The nanobody covers a surface of the UPF0225 protein GHA_02128 where several strands meet a helix and the neighbouring loops. Aromatic and aliphatic side chains lie alongside charged ones here, and the site extends to the target's C-terminus. All structures described are computed, and every gain, loss or absence of effect is likewise an estimate rather than a measurement.

The target sequence is: MPLSPHAACPCGRTTAQGLPVAYADCCARFVEHFDTAPAPDAEHLMRSRYSAFVTENAPYLLATWHPSQRPATLDFEAGAKWLGLQVKAFQATGAATAEVEFVARFRVGGRAVRLHERSRFVHEDGRWFYVDGDQF

The starting nanobody, which is the first parent sequence, is: QVQLQESGGGLVQAGGSLRLSCAVSGIQQTPAINYWYRQAPGKQRELVAIILIDGSTNYADSAKGRFTISRDNTKNTVYLQMDNLKPEDTAVYYCNALNMMAHYWGQGTQVTVSS

This is the structural model for those sequences.
């Protein structure tokens, strides 16, 4: 389901005043312009991938997955509802590597589920890629 | 890559029991959130049970008190113990893992409960 460009970005980024940032001014910059506008760092990539999960954008998710760990296909749970994202930490771990720790919530079967992950990212050939992560 | 394979389905009389297994293979750095779903002919797929990373569980109302989800992390295997089976439990049962925000599905195993 496509998002209005004026809707709040699913990733939950806010301005300095705590106001929601619109999708068009946030993750859409990368999701909708993949060939020309790579995410500038792992934190921006992770947020854009969350927005792509919310909008069920399999091409973007597969293209930003590092080939070493990329699934052949992605399936989305019909009727699943993402409830939000909180980025907890973001740090470089090497010259071309980084980690992002986050909590995402979604609803399935009438129950909210908390997903807490520290994800690993690499920068190759001018782009950041998601590799894998640890779940808590 | 992560792969899931169900086993343990079959034909059983009402009131009987079956234990389904789901072998998880691929690169596994931490436990995933694991699910069992089922789909009866002509019906939508429905969630049966969920086991979270911390081991806590939740069940659909139709399964409560009769079905038990469990996980053995040393064997990378998820189980569904199904007791006191009823004809309405007849369905293809699928295991699923949520890992790195992606769902991975098995091929399914048929459970048939005769009256």

Numbering runs sequentially along each chain, and all changes are in the nanobody. Initially, its CDR3 sets Leu98 against target Phe106 and Leu115, Met100 against target Glu117, Tyr130 and Asp132, and Met101 among target Tyr50, Phe53, Trp82 and Phe102. CDR1 and CDR2 meet the target's C-terminal residues, CDR2 also reaches target Arg111, and the framework covers target Asp75 and Glu77.

The first mutant changes glutamine 29 to arginine, proline 31 to threonine and methionine 100 to isoleucine, and is predicted to weaken binding. In the parent sequence the two CDR1 residues only graze the target, whereas Met100 is well packed. A branched isoleucine may fit that site poorly, but the mutant cannot be placed reliably and the three effects cannot be separated.

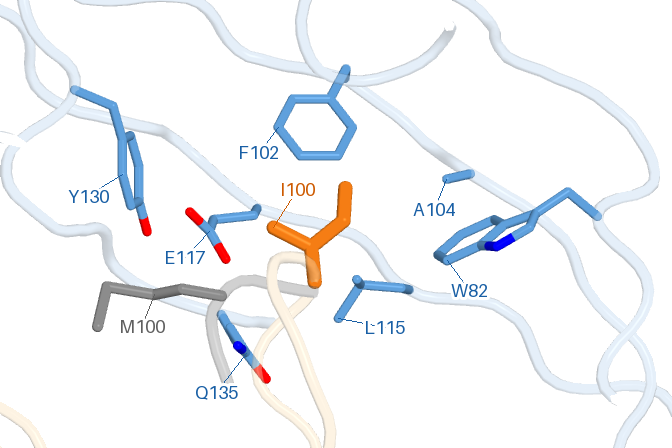
Methionine 100 to isoleucine near target Glu117 and Tyr130, with the old side chain gray, the new one orange and target residues blue. Dashes in these pictures mark polar contacts in a single prediction; the text follows the consensus of the predictions, so the two can differ.

Changing glutamine 29 to serine and isoleucine 33 to valine is predicted to boost binding greatly. Both CDR1 positions still touch the target only lightly, but in CDR2, Leu52 now rests on target Val113, and Ser56 and the Thr57 backbone hydrogen-bond to target Arg111. The smaller side chains may let the adjacent loop settle. This mutant becomes the parent sequence.

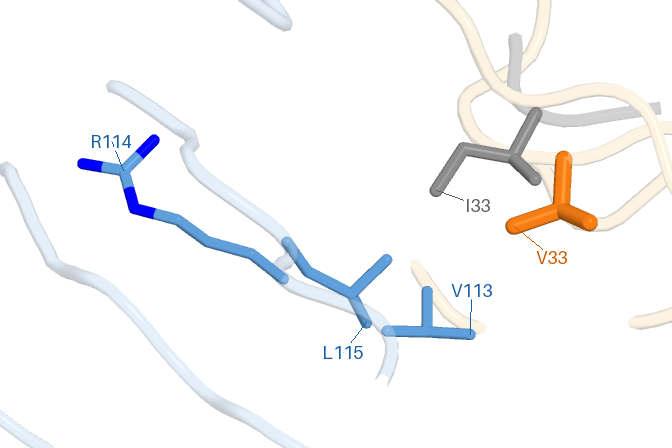
Isoleucine 33 to valine beside target Val113, Arg114 and Leu115.

For threonine 57 to proline, the predicted effect is strongly negative. This CDR2 position loses its backbone hydrogen bond to target Arg111, and the bond from neighbouring Ser56 goes too. Proline restricts the backbone and lacks an amide hydrogen, so it plausibly disturbs the way this segment meets the target.

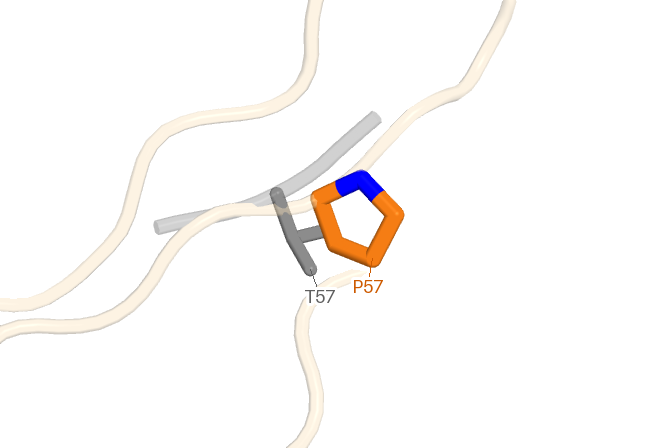
Threonine 57 to proline, with no target residue near enough to be drawn.

Together, leucine 52 to asparagine, methionine 100 to arginine and alanine 102 to valine are predicted to diminish binding. Val102 gains packing against target Trp65 and Leu74, but the polar Asn52 gives up most of the contact with target Val113. Arg100 stays against target Tyr130 and Asp132 while approaching the like charge of target Arg120. Lost packing or repulsion in this pose could each contribute.

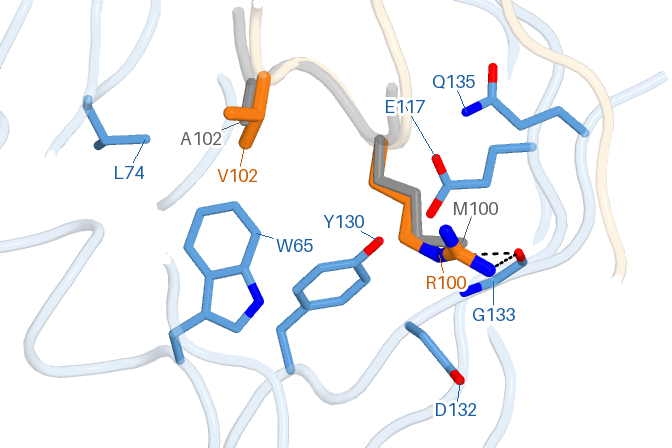
Methionine 100 to arginine and alanine 102 to valine, with target Trp65, Leu74, Tyr130 and Asp132.

A mutant carrying tyrosine 35 to valine, leucine 52 to aspartate and methionine 101 to valine is predicted to weaken binding severely. No dependable binding arrangement emerges. Valine may be too short to reach the aromatic rings around Met101, and aspartate brings a charge to a position that faced the nonpolar target Val113. Tyr35 had made only marginal contact.

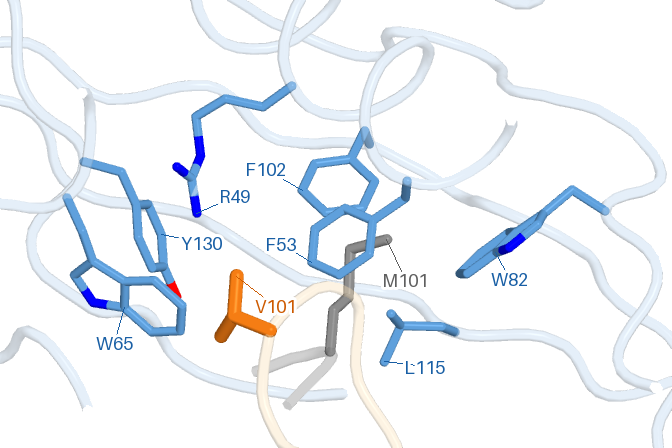
Methionine 101 to valine among target Phe53, Trp82 and Phe102.

With threonine 30 to valine and tyrosine 104 to histidine, the predicted effect is negative. Val30 gains a backbone hydrogen bond to target Gln135, but in CDR3 the smaller His104 does not maintain the tyrosine's packing against target Pro71. Aromatic rings pair well with proline, so this loss may outweigh the gain.

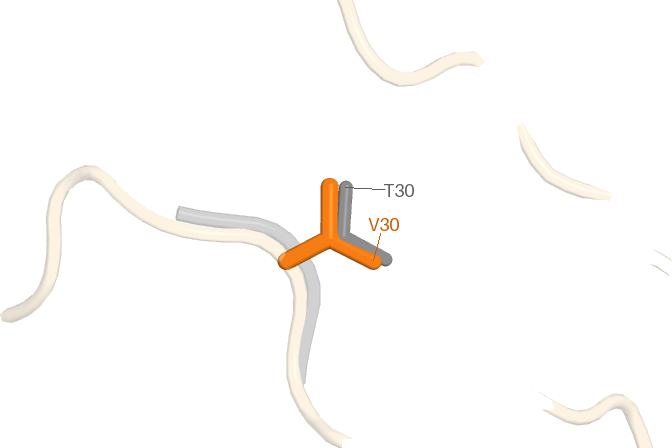
Threonine 30 to valine, with no target residue within drawing range.

Isoleucine 53 to valine, made alone, is predicted to diminish binding sharply. The shorter CDR2 residue still lies against target Gln135 and Phe136, so its own contacts do not explain the result. The cost may be indirect, since Ser56 and Thr57 lose their hydrogen bonds to target Arg111 and Met100 leaves target Asp132.

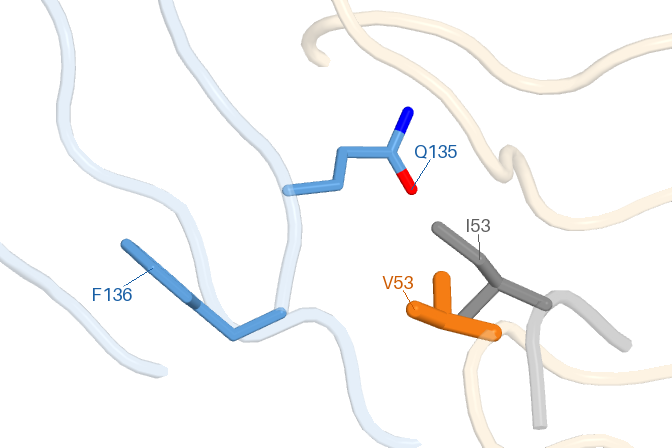
Isoleucine 53 to valine next to target Gln135 and Phe136.

Leucine 98 to isoleucine is predicted to strengthen binding. The CDR3 side chain keeps its hydrophobic partners, target Phe106 and Leu115, while Tyr35 gains packing against target Val108 and framework Leu47 against target Gly109. The Tyr59 backbone replaces Ser56 and Thr57 in bonding to target Arg111. Moving the side chain's branch point appears to reseat the nanobody, and the change joins the parent sequence.

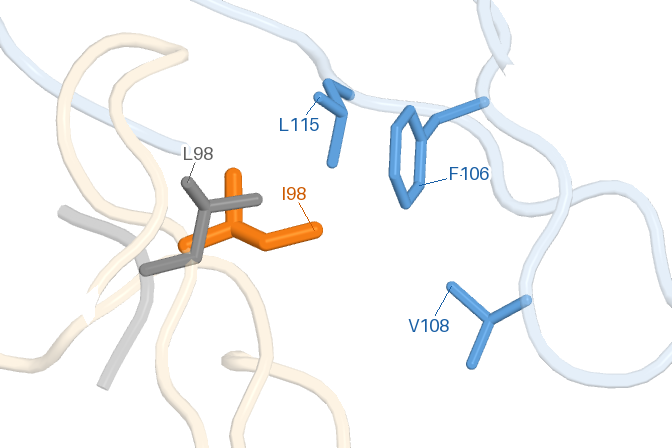
Leucine 98 to isoleucine with target Phe106, Val108 and Leu115.

Combining proline 31 to glycine, isoleucine 53 to valine and histidine 103 to phenylalanine has a negative predicted effect. Phe103 extends its packing to target Ala80, Trp82 and Phe106 but cannot make the histidine's hydrogen bond to target Glu77. Gly31 gains a backbone bond to target Gln135 as nanobody Asn99 loses its bond there. Val53, already unfavourable alone, may share responsibility.

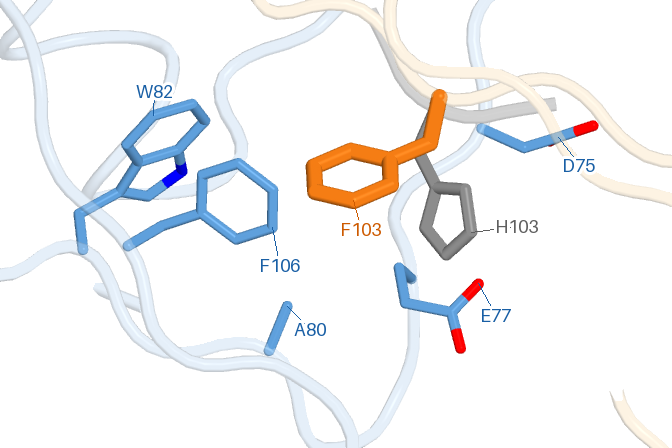
Histidine 103 to phenylalanine near target Glu77, Ala80, Trp82 and Phe106.

Pairing isoleucine 53 to valine with alanine 102 to valine is predicted to weaken binding. Val53 retains its partners, and Val102 turns light contact with target Phe53, Trp65 and Leu74 into closer packing. These contacts offer no clear reason for the decline.

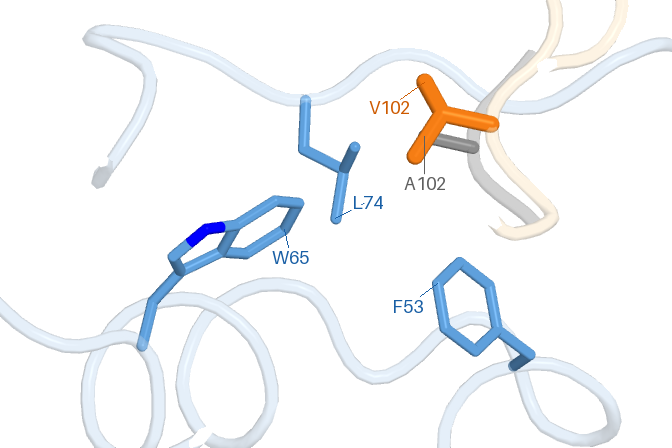
Alanine 102 to valine facing target Phe53, Trp65 and Leu74.

The predicted effect of leucine 52 to histidine is negative. In the parent sequence this leucine now only brushes target Val113, and histidine does little more. The nanobody shifts, however, and target Gln135 loses its hydrogen bond with Asn99 and its packing with Met100. The rigid, more polar ring may therefore act by altering the overall fit.

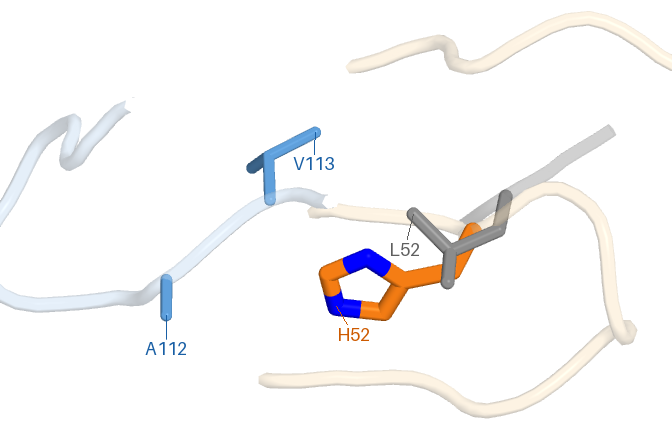
Leucine 52 to histidine beside target Ala112 and Val113.

Changing asparagine 58 to aspartate and methionine 101 to serine is predicted to diminish binding greatly. Asn58 had hydrogen-bonded to target Arg111, and although aspartate could in principle pair with that charge, no convincing complex forms. The likelier cause is the small, polar serine, which cannot fill the target's aromatic cluster, though neither change is tested alone.

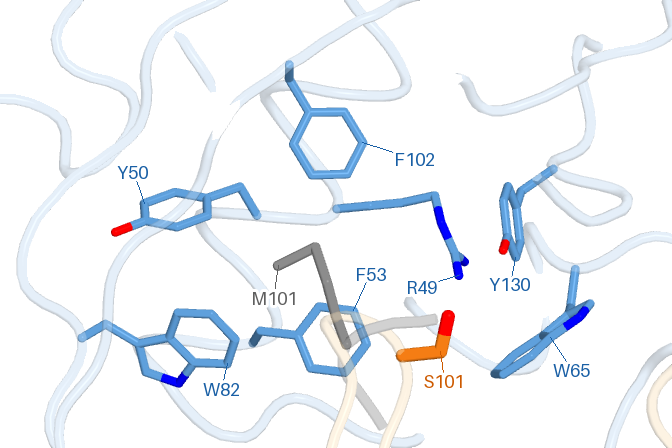
Methionine 101 to serine among target Tyr50, Phe53, Trp82 and Phe102.

For isoleucine 98 to aspartate with alanine 102 to valine, the predicted effect is strongly negative. The nanobody's placement becomes uncertain. Earlier mutants with Val102 kept a defined interface, so suspicion falls on Asp98, which would bury a charge against the nonpolar target Phe106 and Leu115.

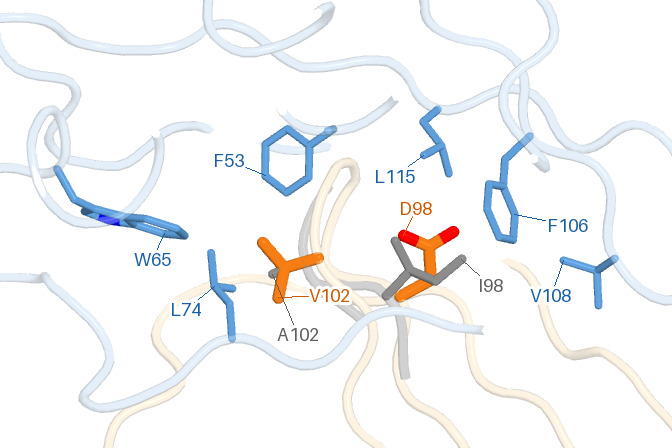
Isoleucine 98 to aspartate and alanine 102 to valine, overlaid on the parent's pose, with target Trp65, Leu74, Phe106 and Leu115.

Isoleucine 50 to leucine is predicted to leave binding essentially unchanged. This CDR2 isoleucine skims target Val108, Arg111 and Val113, and leucine skims only the last. Exchanging similar residues at so loose a contact apparently matters little, and the parent sequence keeps Ile50.

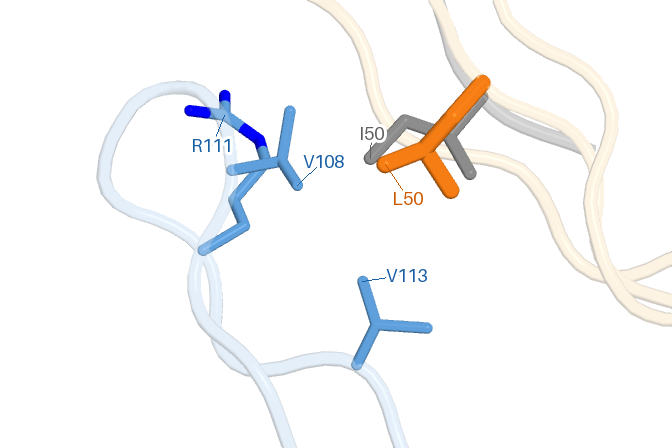
Isoleucine 50 to leucine near target Val108, Arg111 and Val113.

Asparagine 58 to leucine together with tyrosine 59 to threonine is predicted to weaken binding markedly. Leu58 still lies against target Arg111 but cannot hydrogen-bond through its side chain, and Thr59 loses the backbone bond that tyrosine made. Depriving the target arginine of both polar partners is a plausible explanation.

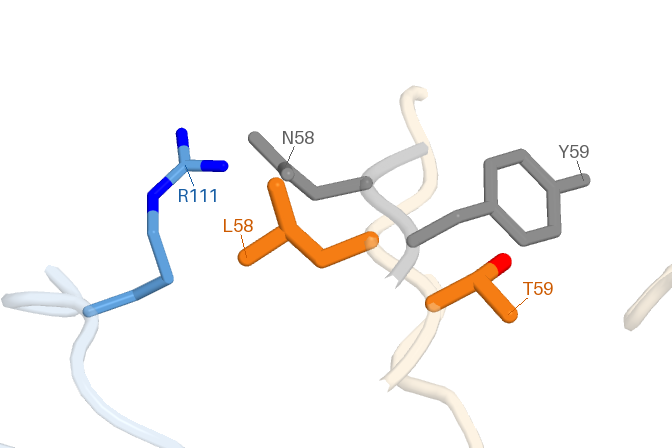
Asparagine 58 to leucine and tyrosine 59 to threonine, with target Arg111.

A mutant with proline 31 to glutamine, isoleucine 53 to valine and methionine 100 to arginine is predicted to boost binding. Where proline scarcely reached target Gln135, Gln31 packs against it and hydrogen-bonds to its backbone. Arg100 lies against target Trp65 and Tyr130 and forms a salt bridge with target Asp132, which the earlier arginine mutant lacked. Val53 keeps the same partners. The new polar bonds may account for the gain, although no single change can be credited, and all three enter the parent sequence.

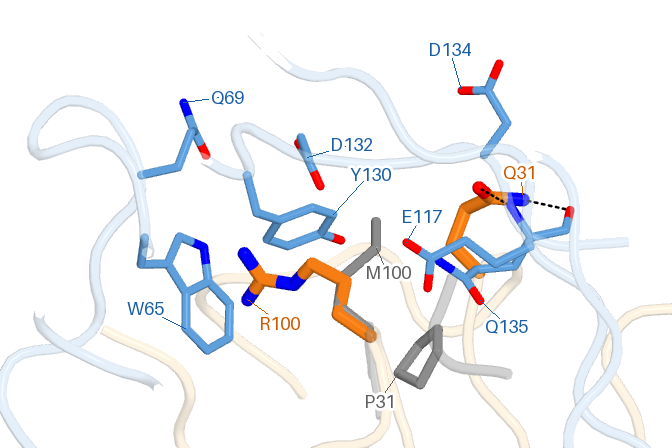
Methionine 100 to arginine and proline 31 to glutamine, with target Trp65, Tyr130, Asp132 and Gln135.

With isoleucine 50 to valine and methionine 101 to isoleucine, the predicted effect is strongly negative. In the parent sequence Ile50 now rests against target Arg111 and Met101 occupies the aromatic cluster, whereas the mutant has no reliable position. Isoleucine is also hydrophobic, so methionine's reach and flexibility may be what matters, although the shorter Val50 could contribute.

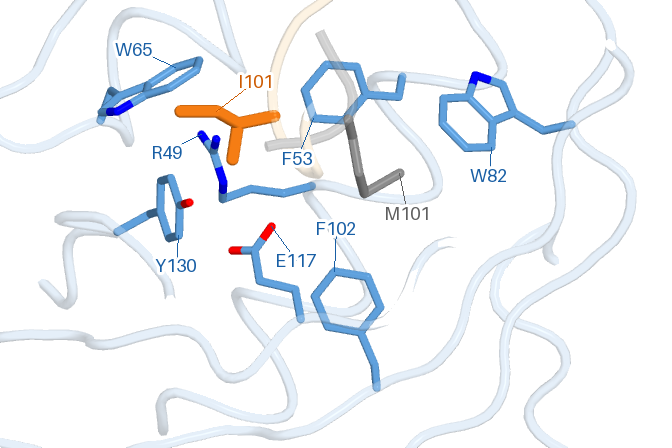
Methionine 101 to isoleucine, overlaid on the parent's pose, among target Phe53, Trp82 and Phe102.

The best design overall carries Ser29, Gln31, Val33, Val53, Ile98 and Arg100. Its interface is modelled with confidence, and it is predicted to bind far more strongly than the starting nanobody.

Its sequence is: QVQLQESGGGLVQAGGSLRLSCAVSGIQSTQAVNYWYRQAPGKQRELVAIILVDGSTNYADSAKGRFTISRDNTKNTVYLQMDNLKPEDTAVYYCNAINRMAHYWGQGTQVTVSS

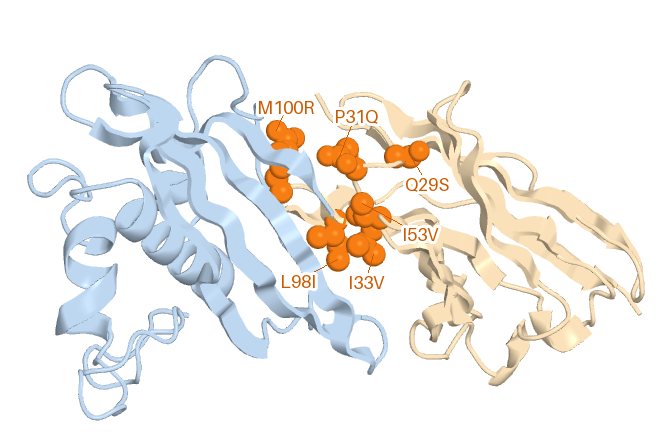
The whole final complex, with the target pale blue, the nanobody pale orange and the side chains that differ from the start as orange spheres.

The predictions favour a binder anchored by two hydrophobic CDR3 residues: a flexible methionine at 101 among target Tyr50, Phe53, Trp82 and Phe102, and isoleucine in preference to leucine at 98, against target Phe106 and Leu115. Around them, the favoured design supplies polar partners, with Asn58 and the Tyr59 backbone for target Arg111, Tyr35 and His103 for target Glu77, Gln31 for the backbone of target Gln135, and Arg100 for target Asp132. Gln31 and Arg100 are supported only in combination, as are the smaller residues at 29 and 33. Position 53 offers an aliphatic side chain to target Gln135 and Phe136, but valine there is costly alone and appears in only one improved mutant.

The predictions disfavour proline at 57 and histidine at 52. On the evidence of combined changes, they also argue against short or branched residues at 101, a negative charge at 98, other polar residues at 52, and giving up the hydrogen bonds to target Arg111. Extra hydrophobic bulk at 102 or 103 adds packing where the mutant can be placed, but never accompanies a predicted gain in binding.